Biochemist: The target is the single-stranded DNA-binding protein from Nocardiaceae, and the binder is a 63-residue minibinder.

Target sequence: MAEAPDPDRENPAAYEVLSERDFALLVKDPDSAVGRKIVLFGVVTQFDAATGTRQFRADTGPIQLESAYAYNQNTAVEARDAALVADVVEDDVVKMYVEVGGSVSYDTQIGGRTTVPGVIVNMIEIVD

Starting binder sequence: EPALSKDELTPYEWFQLSTAIVAFGMSEKGLAELRERYKDRPNIAARLERLIAEKDAREAARQ

Predicted complex (target, then binder):
């Protein structure tokens, strides 16, 4: 098995809740934070056949906000297992327990470059 | 660093590449740059080609 046990992966207490400032610093250099366990809140902005069965885009932040439209950090998200997000759809508001995965960068066909933080979800809740 | 010369990437690096290539539609220019970067590392290059093939299969299915 290539994946070793991680006794903290499913332990919510192992996930750090960041201040707005600490989250902003993390997002400036996500590669320095790979493997950190943090709590994120957000709204799913794209989850369809183009992104896949366990990958989606979300706008996130470190604290829960009253409006889904207030989340403003474009984030690439992959669930560790597709079953975790089987009931998650675009426009859902979620609380996620994530591992920081670093920066996700790609060039568009017209030559623009997009770089966003990427995270791997180990636990997730739909928040009403 | 000796890790940078190795013919393997970390799981986090593969997460970054697979998300960019498969889920988010990396451009042909970006793919060409990756192919050039890893052309002399055959294990990385082989896995990169499997990711690109997965991207192409997903795009074909969405016709």
């Amino acid at each position: 098995m290539a994946e070793a046990p991680d006794p903290d992966r499913e332990n919510p207490a192992a996930y750090e809740v960041l201040s707005e400032r600490d989250f902003a610093l993390l997002v400036k250099d996500p590669d320095s934070a790979v493997g950190r366990k943090i709590v994120l809140f957000g709204v799913v902005t794209q989850f369809d056949a183009a992104t896949g069965t366990r990958q989606f885009r979300a706008d996130t932040g470190p604290i829960q906000l009253e409006s889904a439209y207030a989340y403003n950090q474009n984030t690439a998200v992959e669930a560790r297992d597709a079953a975790l997000v089987a009931d998650v759809v675009e426009d859902d508001v979620v609380k996620m327990y994530v591992e920081v995965g670093g920066s996700v960068s790609y060039d568009t066909q017209i030559g623009g470059r997009t770089t966003v933080p990427g995270v791997i979800v180990n636990m997730i809740e739909i928040v009403d | 660093e000796p890790a940078l010369s190795k013919d393997e990437l970390t799981p986090y690096e593969w997460f970054q590449l697979s998300t960019a290539i498969v889920a988010f539609g990396m451009s042909e220019k970006g793919l060409a740059e990756l192919r050039e970067r890893y052309k002399d590392r055959p294990n990385i290059a082989a896995r990169l080609e499997r990711l690109i093939a997965e991207k192409d299969a997903r795009e074909a299915a969405r016709q």

Structural biologist: Every effect on binding discussed here is a computed estimate made from the modelled interface, and the structures are predictions too; none of it was measured in an experiment.

Biochemist: Step 1 changes three binder residues at once: Ala23Leu in helix 1, Gly30Glu in helix 2 and Asn43Gly in helix 3. Rate the combination as positive, negative or null for affinity.

Structural biologist: Positive, by prediction, so the triple mutant becomes the reference. Ala23 touches only the target's Thr51 and Gln55. Leu23 keeps both and adds Phe56, Arg57 and Ala76, while its own backbone hydrogen-bonds to Arg57. Gly30 has almost no contact, whereas Glu30 hydrogen-bonds to the backbone of the target's Asp107 and forms a salt bridge with Arg113, though its charge also sits near that of Asp107. Position 43 has no steady contact before or after. The larger nonpolar side chain and the new salt bridge probably both help, but the step cannot divide the credit.

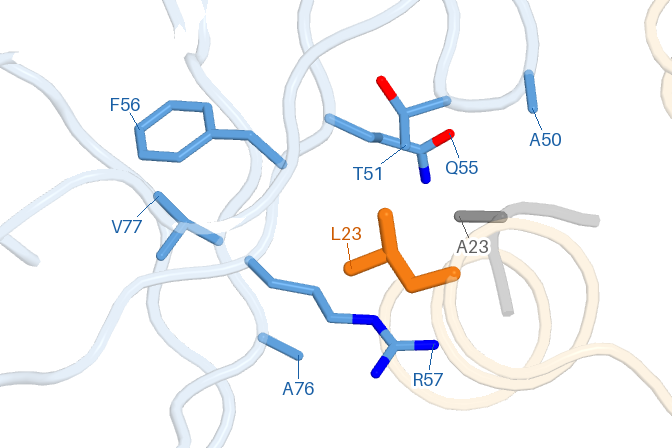
Close-up of Ala23Leu, with the old side chain in gray, the new one in orange and target residues including Thr51, Gln55, Phe56, Arg57 and Ala76 in blue. Each close-up shows one of several predicted models, with close polar atoms joined by dashes; a bond that most other predictions lack is treated as absent in the text.

Biochemist: Step 2 takes the new Leu23 and trims it to nothing: Leu23Gly. Good or bad for binding?

Structural biologist: Bad, and by a large predicted margin; the reference stays. Leu23 lies against the target's Thr51, Gln55, Phe56, Arg57 and Ala76. Glycine has no side chain to cover them, and it also tends to loosen a helix. The model finds no dependable placement for this variant, so its new contacts can't be read.

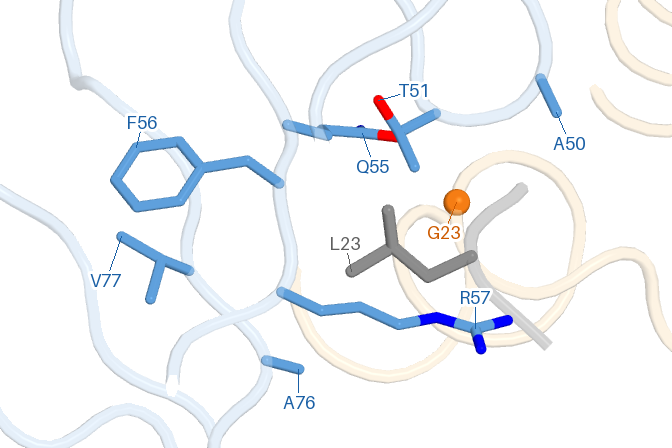
Close-up of Leu23Gly beside the target's Thr51, Gln55, Phe56, Arg57 and Ala76.

Biochemist: Step 3 moves one turn and a half or so back along helix 1, to Gln16Thr. What is the net effect on binding?

Structural biologist: A large net loss is predicted, and the reference is unchanged. The Gln16 side chain hydrogen-bonds to the backbone of the target's Gly101. Threonine is polar too, but shorter, so it probably can't reach as well. Again the variant has no reliable modelled pose, which leaves that as an inference.

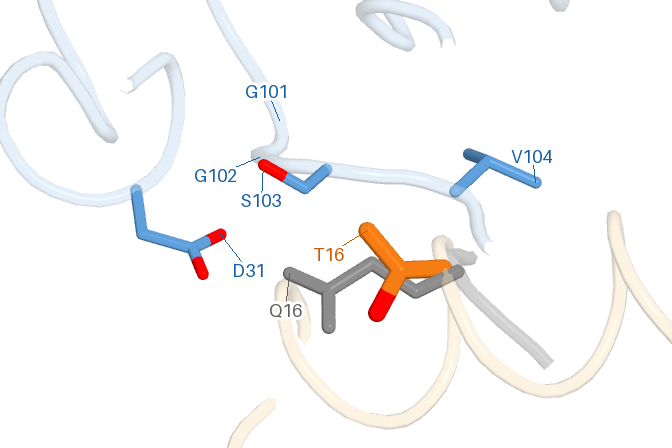
Close-up of Gln16Thr with the target's Asp31, Gly101, Gly102, Ser103 and Val104.

Biochemist: Step 4 puts three mutations into helix 1 together: Tyr12Arg, Ala20Pro and Leu23Tyr. Positive, negative or null?

Structural biologist: Strongly negative, according to the model, so none is kept. In the reference, Tyr12 covers the target's Val34, Gly101 and Ile120 and both touches and hydrogen-bonds to Glu99. Ala20 only grazes Val104 and Ser105, and Leu23 holds the patch already described. Proline within a helix usually disturbs it, which could be enough by itself, but the three mutations aren't separated and the variant's pose is unreliable.

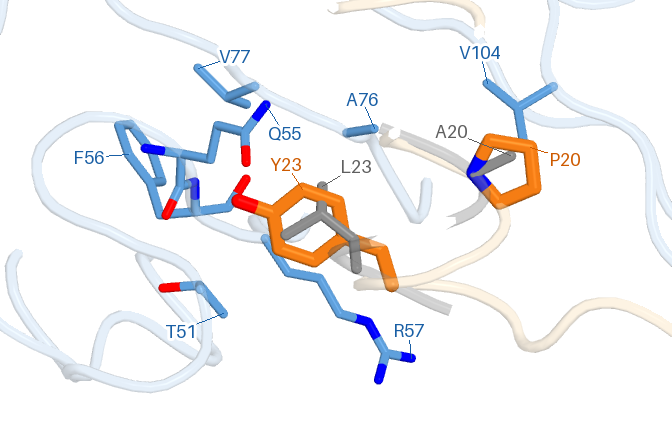
Close-up of Leu23Tyr and Ala20Pro near the target's Thr51, Gln55, Phe56, Arg57, Ala76 and Val104.

Biochemist: Step 5 is a swap that keeps the positive charge, in helix 3: Arg58Lys. Is it good or bad for binding?

Structural biologist: Bad, by a plain predicted margin, and arginine stays in the reference. The contacts don't explain this. Arg58 lies against the target's Ala50 and Gly52; Lys58 keeps both, adds Thr51, and hydrogen-bonds to Gln55 and to the backbone of Thr51. The one recorded loss is elsewhere, where the binder's Val22 gives up Thr51. More listed contacts don't guarantee a better prediction.

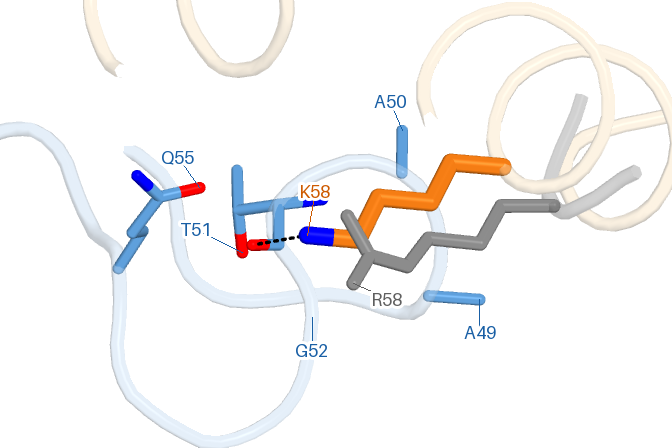
Close-up of Arg58Lys with the target's Ala49, Ala50, Thr51, Gly52 and Gln55.

Biochemist: Step 6 goes back to helix 1 with Phe24Asn. What happens to binding overall?

Structural biologist: A large net loss, as modelled; the reference keeps phenylalanine. Phe24 rests on the target's Arg57, Ala76, Val104, Tyr106 and Val116, a mostly nonpolar surface with an aromatic ring in it. Asparagine is smaller and polar, so it likely makes a poor replacement there. No trustworthy pose emerges for the variant.

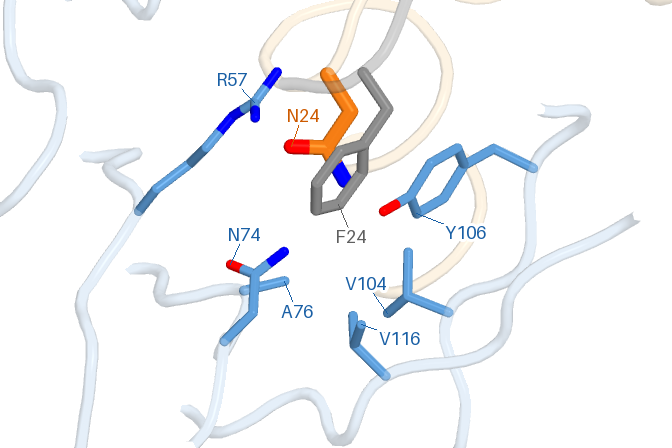
Close-up of Phe24Asn, laid onto the earlier design's pose, with the target's Arg57, Ala76, Val104, Tyr106 and Val116.

Biochemist: Step 7 removes a single methyl group from helix 1: Thr19Ser. How would you rate it for affinity?

Structural biologist: Positive, by prediction, and Ser19 enters the reference. The residue touches the target's Val104 both before and after. The only recorded gain is nearby, where the binder's Gln16 now also touches Gly102. A smaller side chain may let the helix settle a little better, but the contacts give thin support for that.

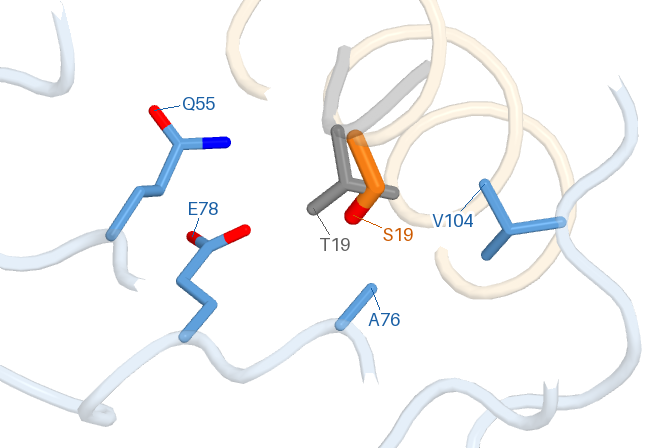
Close-up of Thr19Ser with the target's Gln55, Ala76, Glu78 and Val104.

Biochemist: Step 8 combines Gln16Glu and Leu23Ala in helix 1 with Arg58Asn in helix 3. Good or bad?

Structural biologist: Bad, with a large predicted drop, so the reference holds. Gln16 hydrogen-bonds to the backbone of the target's Gly101 and touches Gly102; Leu23 covers its five-residue patch; Arg58 lies on Ala50 and Gly52. The changes bring in a negative charge, a much smaller nonpolar side chain and a shorter, uncharged one. Any of them could hurt, but they come together and the variant's pose is not dependable, so no one of them can be blamed.

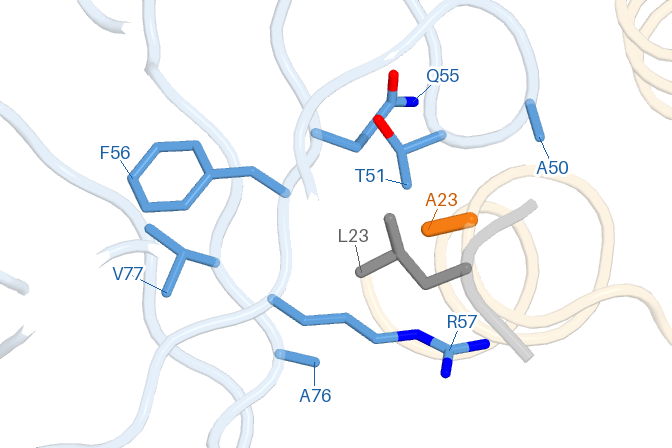
Close-up of Leu23Ala beside the target's Thr51, Gln55, Phe56, Arg57 and Ala76.

Biochemist: Step 9 is another triple: Ser19His and Leu23Phe in helix 1, plus Glu30Met in helix 2. What is the net effect?

Structural biologist: A large net loss is expected, and all three are dropped. Ser19 touches the target's Val104, where histidine is far bulkier. Leu23 has its usual patch. Methionine has no charge, so it can't keep Glu30's salt bridge with the target's Arg113. These are plausible costs, but they can't be told apart here, and the model gives no firm pose.

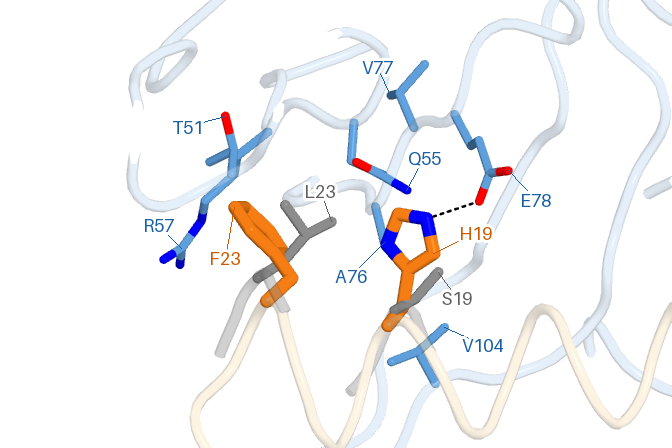
Close-up of Leu23Phe and Ser19His with the target's Thr51, Gln55, Arg57, Ala76 and Val104.

Biochemist: Step 10 is Lys55Leu, in helix 3. Positive, negative or null?

Structural biologist: Positive, by prediction, so Leu55 joins the reference. The reason isn't visible at the interface. Residue 55 only grazes the target's Ala50 before and after, and some contacts elsewhere disappear: the binder's Ser18 loses a hydrogen bond to Gln55, Phe24 lets go of Ala76, and Arg58 lets go of Ala50.

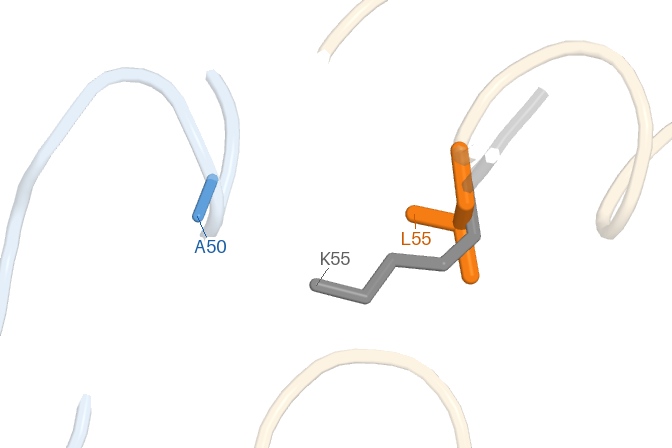
Close-up of Lys55Leu with the target's Ala50.

Biochemist: Step 11 tests helix 1 with Tyr12Lys. Would that be good or bad for binding?

Structural biologist: Bad, by a plain predicted margin; tyrosine stays. Tyr12 covers the target's Val34, Glu99, Gly101 and Ile120 and hydrogen-bonds to Glu99. Lys12 gains a salt bridge with Asp31 but otherwise touches only Val34. Gln16 shifts as well, trading its bond to the Gly101 backbone for bonds to Asp31 and the Ser103 backbone. The new charge pair probably doesn't repay the lost aromatic coverage.

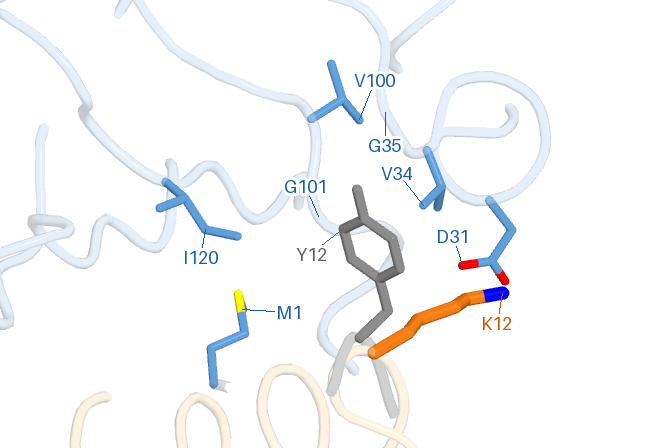
Close-up of Tyr12Lys with the target's Asp31, Val34, Gly101 and Ile120.

Biochemist: Step 12 places a positive charge at the aromatic position in helix 1: Phe24Lys. What is the net effect on binding?

Structural biologist: A large net loss, as predicted, and the reference is unaltered. Phe24 now sits against the target's Arg57, Asn74, Val104, Tyr106 and Val116. Lysine offers no ring for that surface and brings its charge close to Arg57, which carries the same sign. The variant's pose can't be trusted, so this rests on the old contacts.

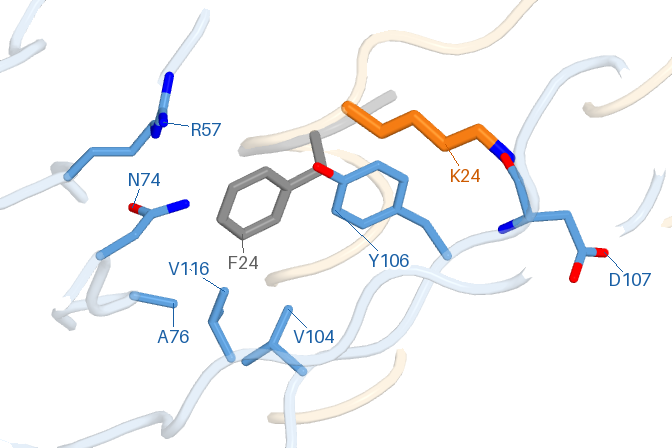
Close-up of Phe24Lys with the target's Arg57, Asn74, Val104, Tyr106 and Val116.

Biochemist: Step 13 isolates a mutation seen earlier in a triple: Leu23Phe. How does it rate for affinity alone?

Structural biologist: Strongly negative, in the model's estimate, so Leu23 remains. Leucine's patch on the target is Thr51, Gln55, Phe56, Arg57 and Ala76. Phenylalanine is nonpolar as well, but larger and flat, and may simply not fit. There is no reliable pose to confirm it. This does show that Leu23Phe is damaging without the other two mutations of Step 9.

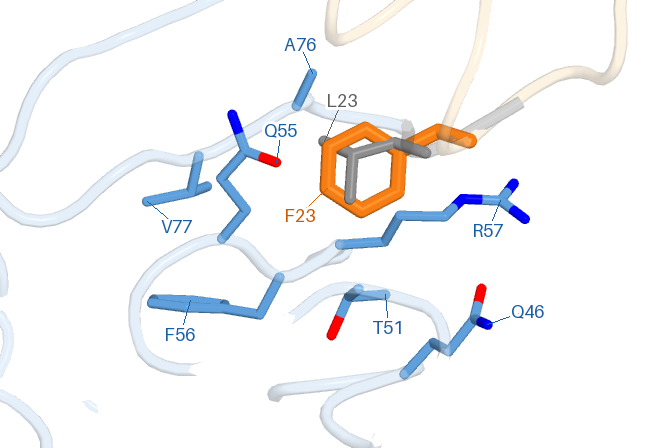
Close-up of Leu23Phe with the target's Gln46, Thr51, Gln55, Phe56, Arg57 and Ala76.

Biochemist: Step 14 is Gln16Arg, again in helix 1. Good or bad?

Structural biologist: Neither, by prediction: the two are about equal, and the reference keeps glutamine. Arg16 retains the hydrogen bond to the backbone of the target's Gly101 and the contact with Gly102, and adds contacts with Gly101 and Ser103. Both side chains are long and polar, which probably explains why either serves.

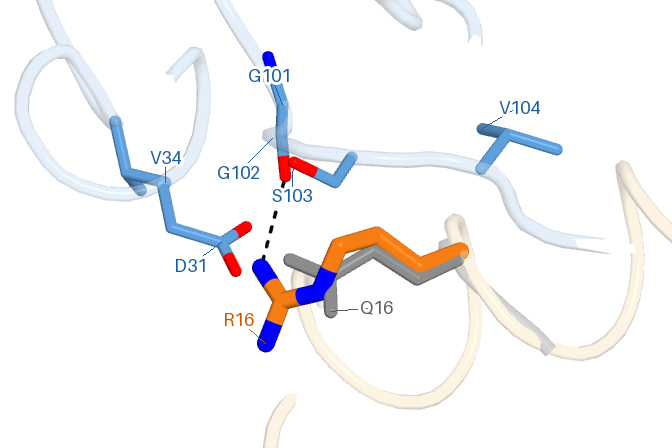
Close-up of Gln16Arg with the target's Asp31, Gly101, Gly102 and Ser103.

Biochemist: Step 15 adds one hydroxyl group in helix 1: Phe15Tyr. What does it do to binding overall?

Structural biologist: It brings a large predicted net loss, so Phe15 stays. Phe15 lies on the target's Glu78, Gly101, Gly118, Val119 and Ile120. Tyr15 keeps most of these, adds Met1, and hydrogen-bonds to the backbone of Ala76 and Val119. The contact list alone wouldn't predict such a drop. One possible reason is the cost of putting a polar group into a largely nonpolar site.

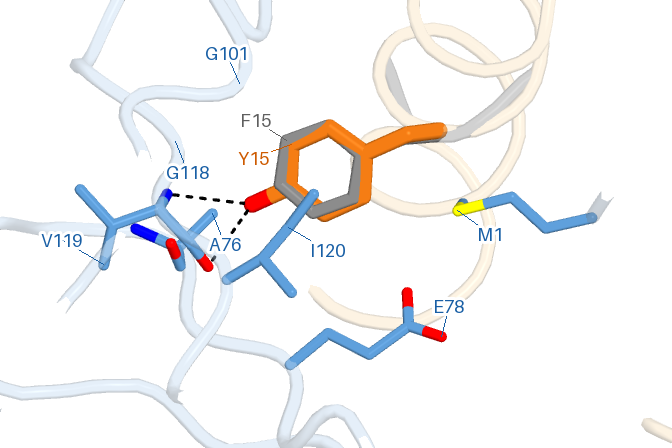
Close-up of Phe15Tyr with the target's Met1, Ala76, Glu78, Gly101, Val119 and Ile120.

Biochemist: Step 16 keeps position 24 nonpolar but removes the ring: Phe24Ile. Positive, negative or null?

Structural biologist: Strongly negative, by prediction; the reference stands. Of the target residues under Phe24, Ile24 keeps only Tyr106, losing Arg57, Asn74, Val104 and Val116. Gln16 also swaps its bond to the Gly101 backbone for others. Being nonpolar is evidently not enough here, and the breadth of the aromatic ring is the likely difference.

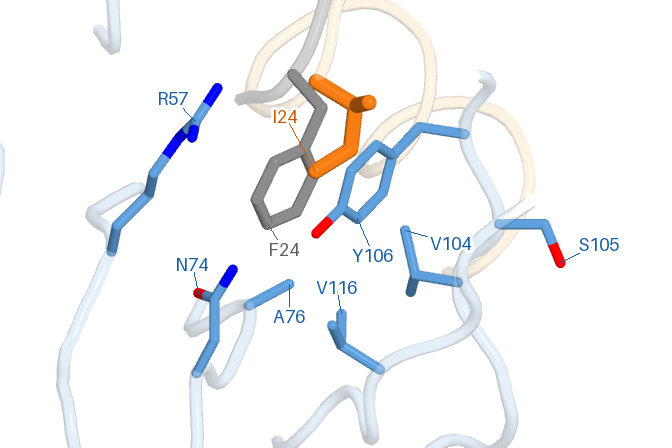
Close-up of Phe24Ile with the target's Arg57, Asn74, Val104, Tyr106 and Val116.

Biochemist: Step 17 is a change of shape only, Leu23Ile. Good or bad for binding?

Structural biologist: Bad, by a plain predicted margin, so leucine is kept. Ile23 still touches the target's Gln55, Phe56, Arg57 and Ala76 but loses Thr51, while Phe24 picks up Ala76. The two side chains are the same size, so their different branching is the probable cause.

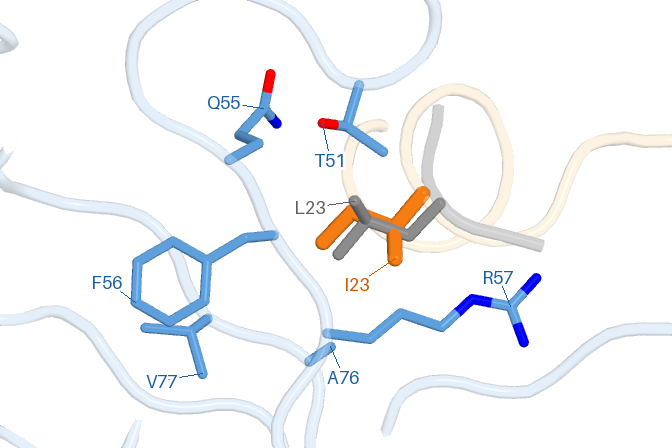
Close-up of Leu23Ile with the target's Thr51, Gln55, Phe56, Arg57 and Ala76.

Biochemist: Which design is best overall, then?

Structural biologist: The reference from Step 10, carrying Ala23Leu, Gly30Glu, Asn43Gly, Thr19Ser and Lys55Leu. It is predicted to bind far better than the starting design.

Final binder sequence: EPALSKDELTPYEWFQLSSAIVLFGMSEKELAELRERYKDRPGIAARLERLIAELDAREAARQ

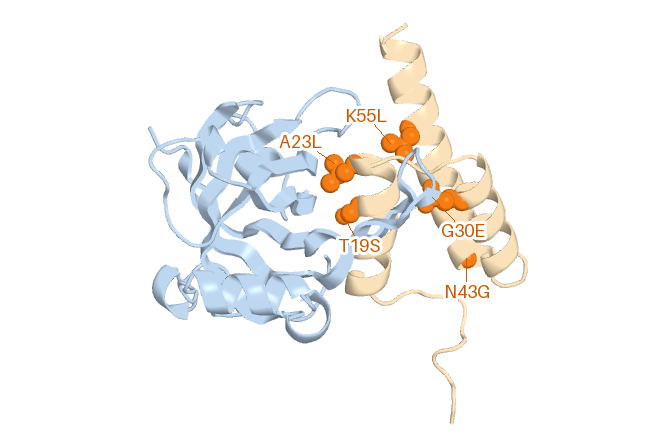
The whole final complex, with the target in pale blue, the binder in pale orange and the side chains that differ from the start as orange spheres.

Biochemist: What does this target want from a binder?

Structural biologist: The predictions favor a first helix that presents a mostly nonpolar face. Position 24 needs phenylalanine, since asparagine, lysine and isoleucine all fall far behind. Position 23 wants leucine: glycine, phenylalanine and isoleucine each lose on their own, and alanine and tyrosine appear only in losing combinations. Position 15 favors phenylalanine over tyrosine, and position 12 favors tyrosine over lysine.

Biochemist: And the polar positions?

Structural biologist: Position 16 calls for a long polar side chain that reaches the backbone of the target's Gly101; glutamine and arginine do equally well, and threonine doesn't. Position 19 does better with serine than threonine. Glu30 is promising for its salt bridge with the target's Arg113, but it was never tested alone. Arg58 is favored over lysine, and Leu55 over lysine, for reasons the contacts don't show.

Biochemist: What should a designer avoid?

Structural biologist: Avoid shrinking or reshaping Leu23, replacing the ring at 24, and trading Tyr12's broad contact for a single charge pair. Proline at position 20 is a sensible thing to avoid on general grounds, though its own effect was never isolated. And don't judge a mutation by counting contacts: Arg58Lys and Phe15Tyr both gain hydrogen bonds, yet are predicted to bind less well.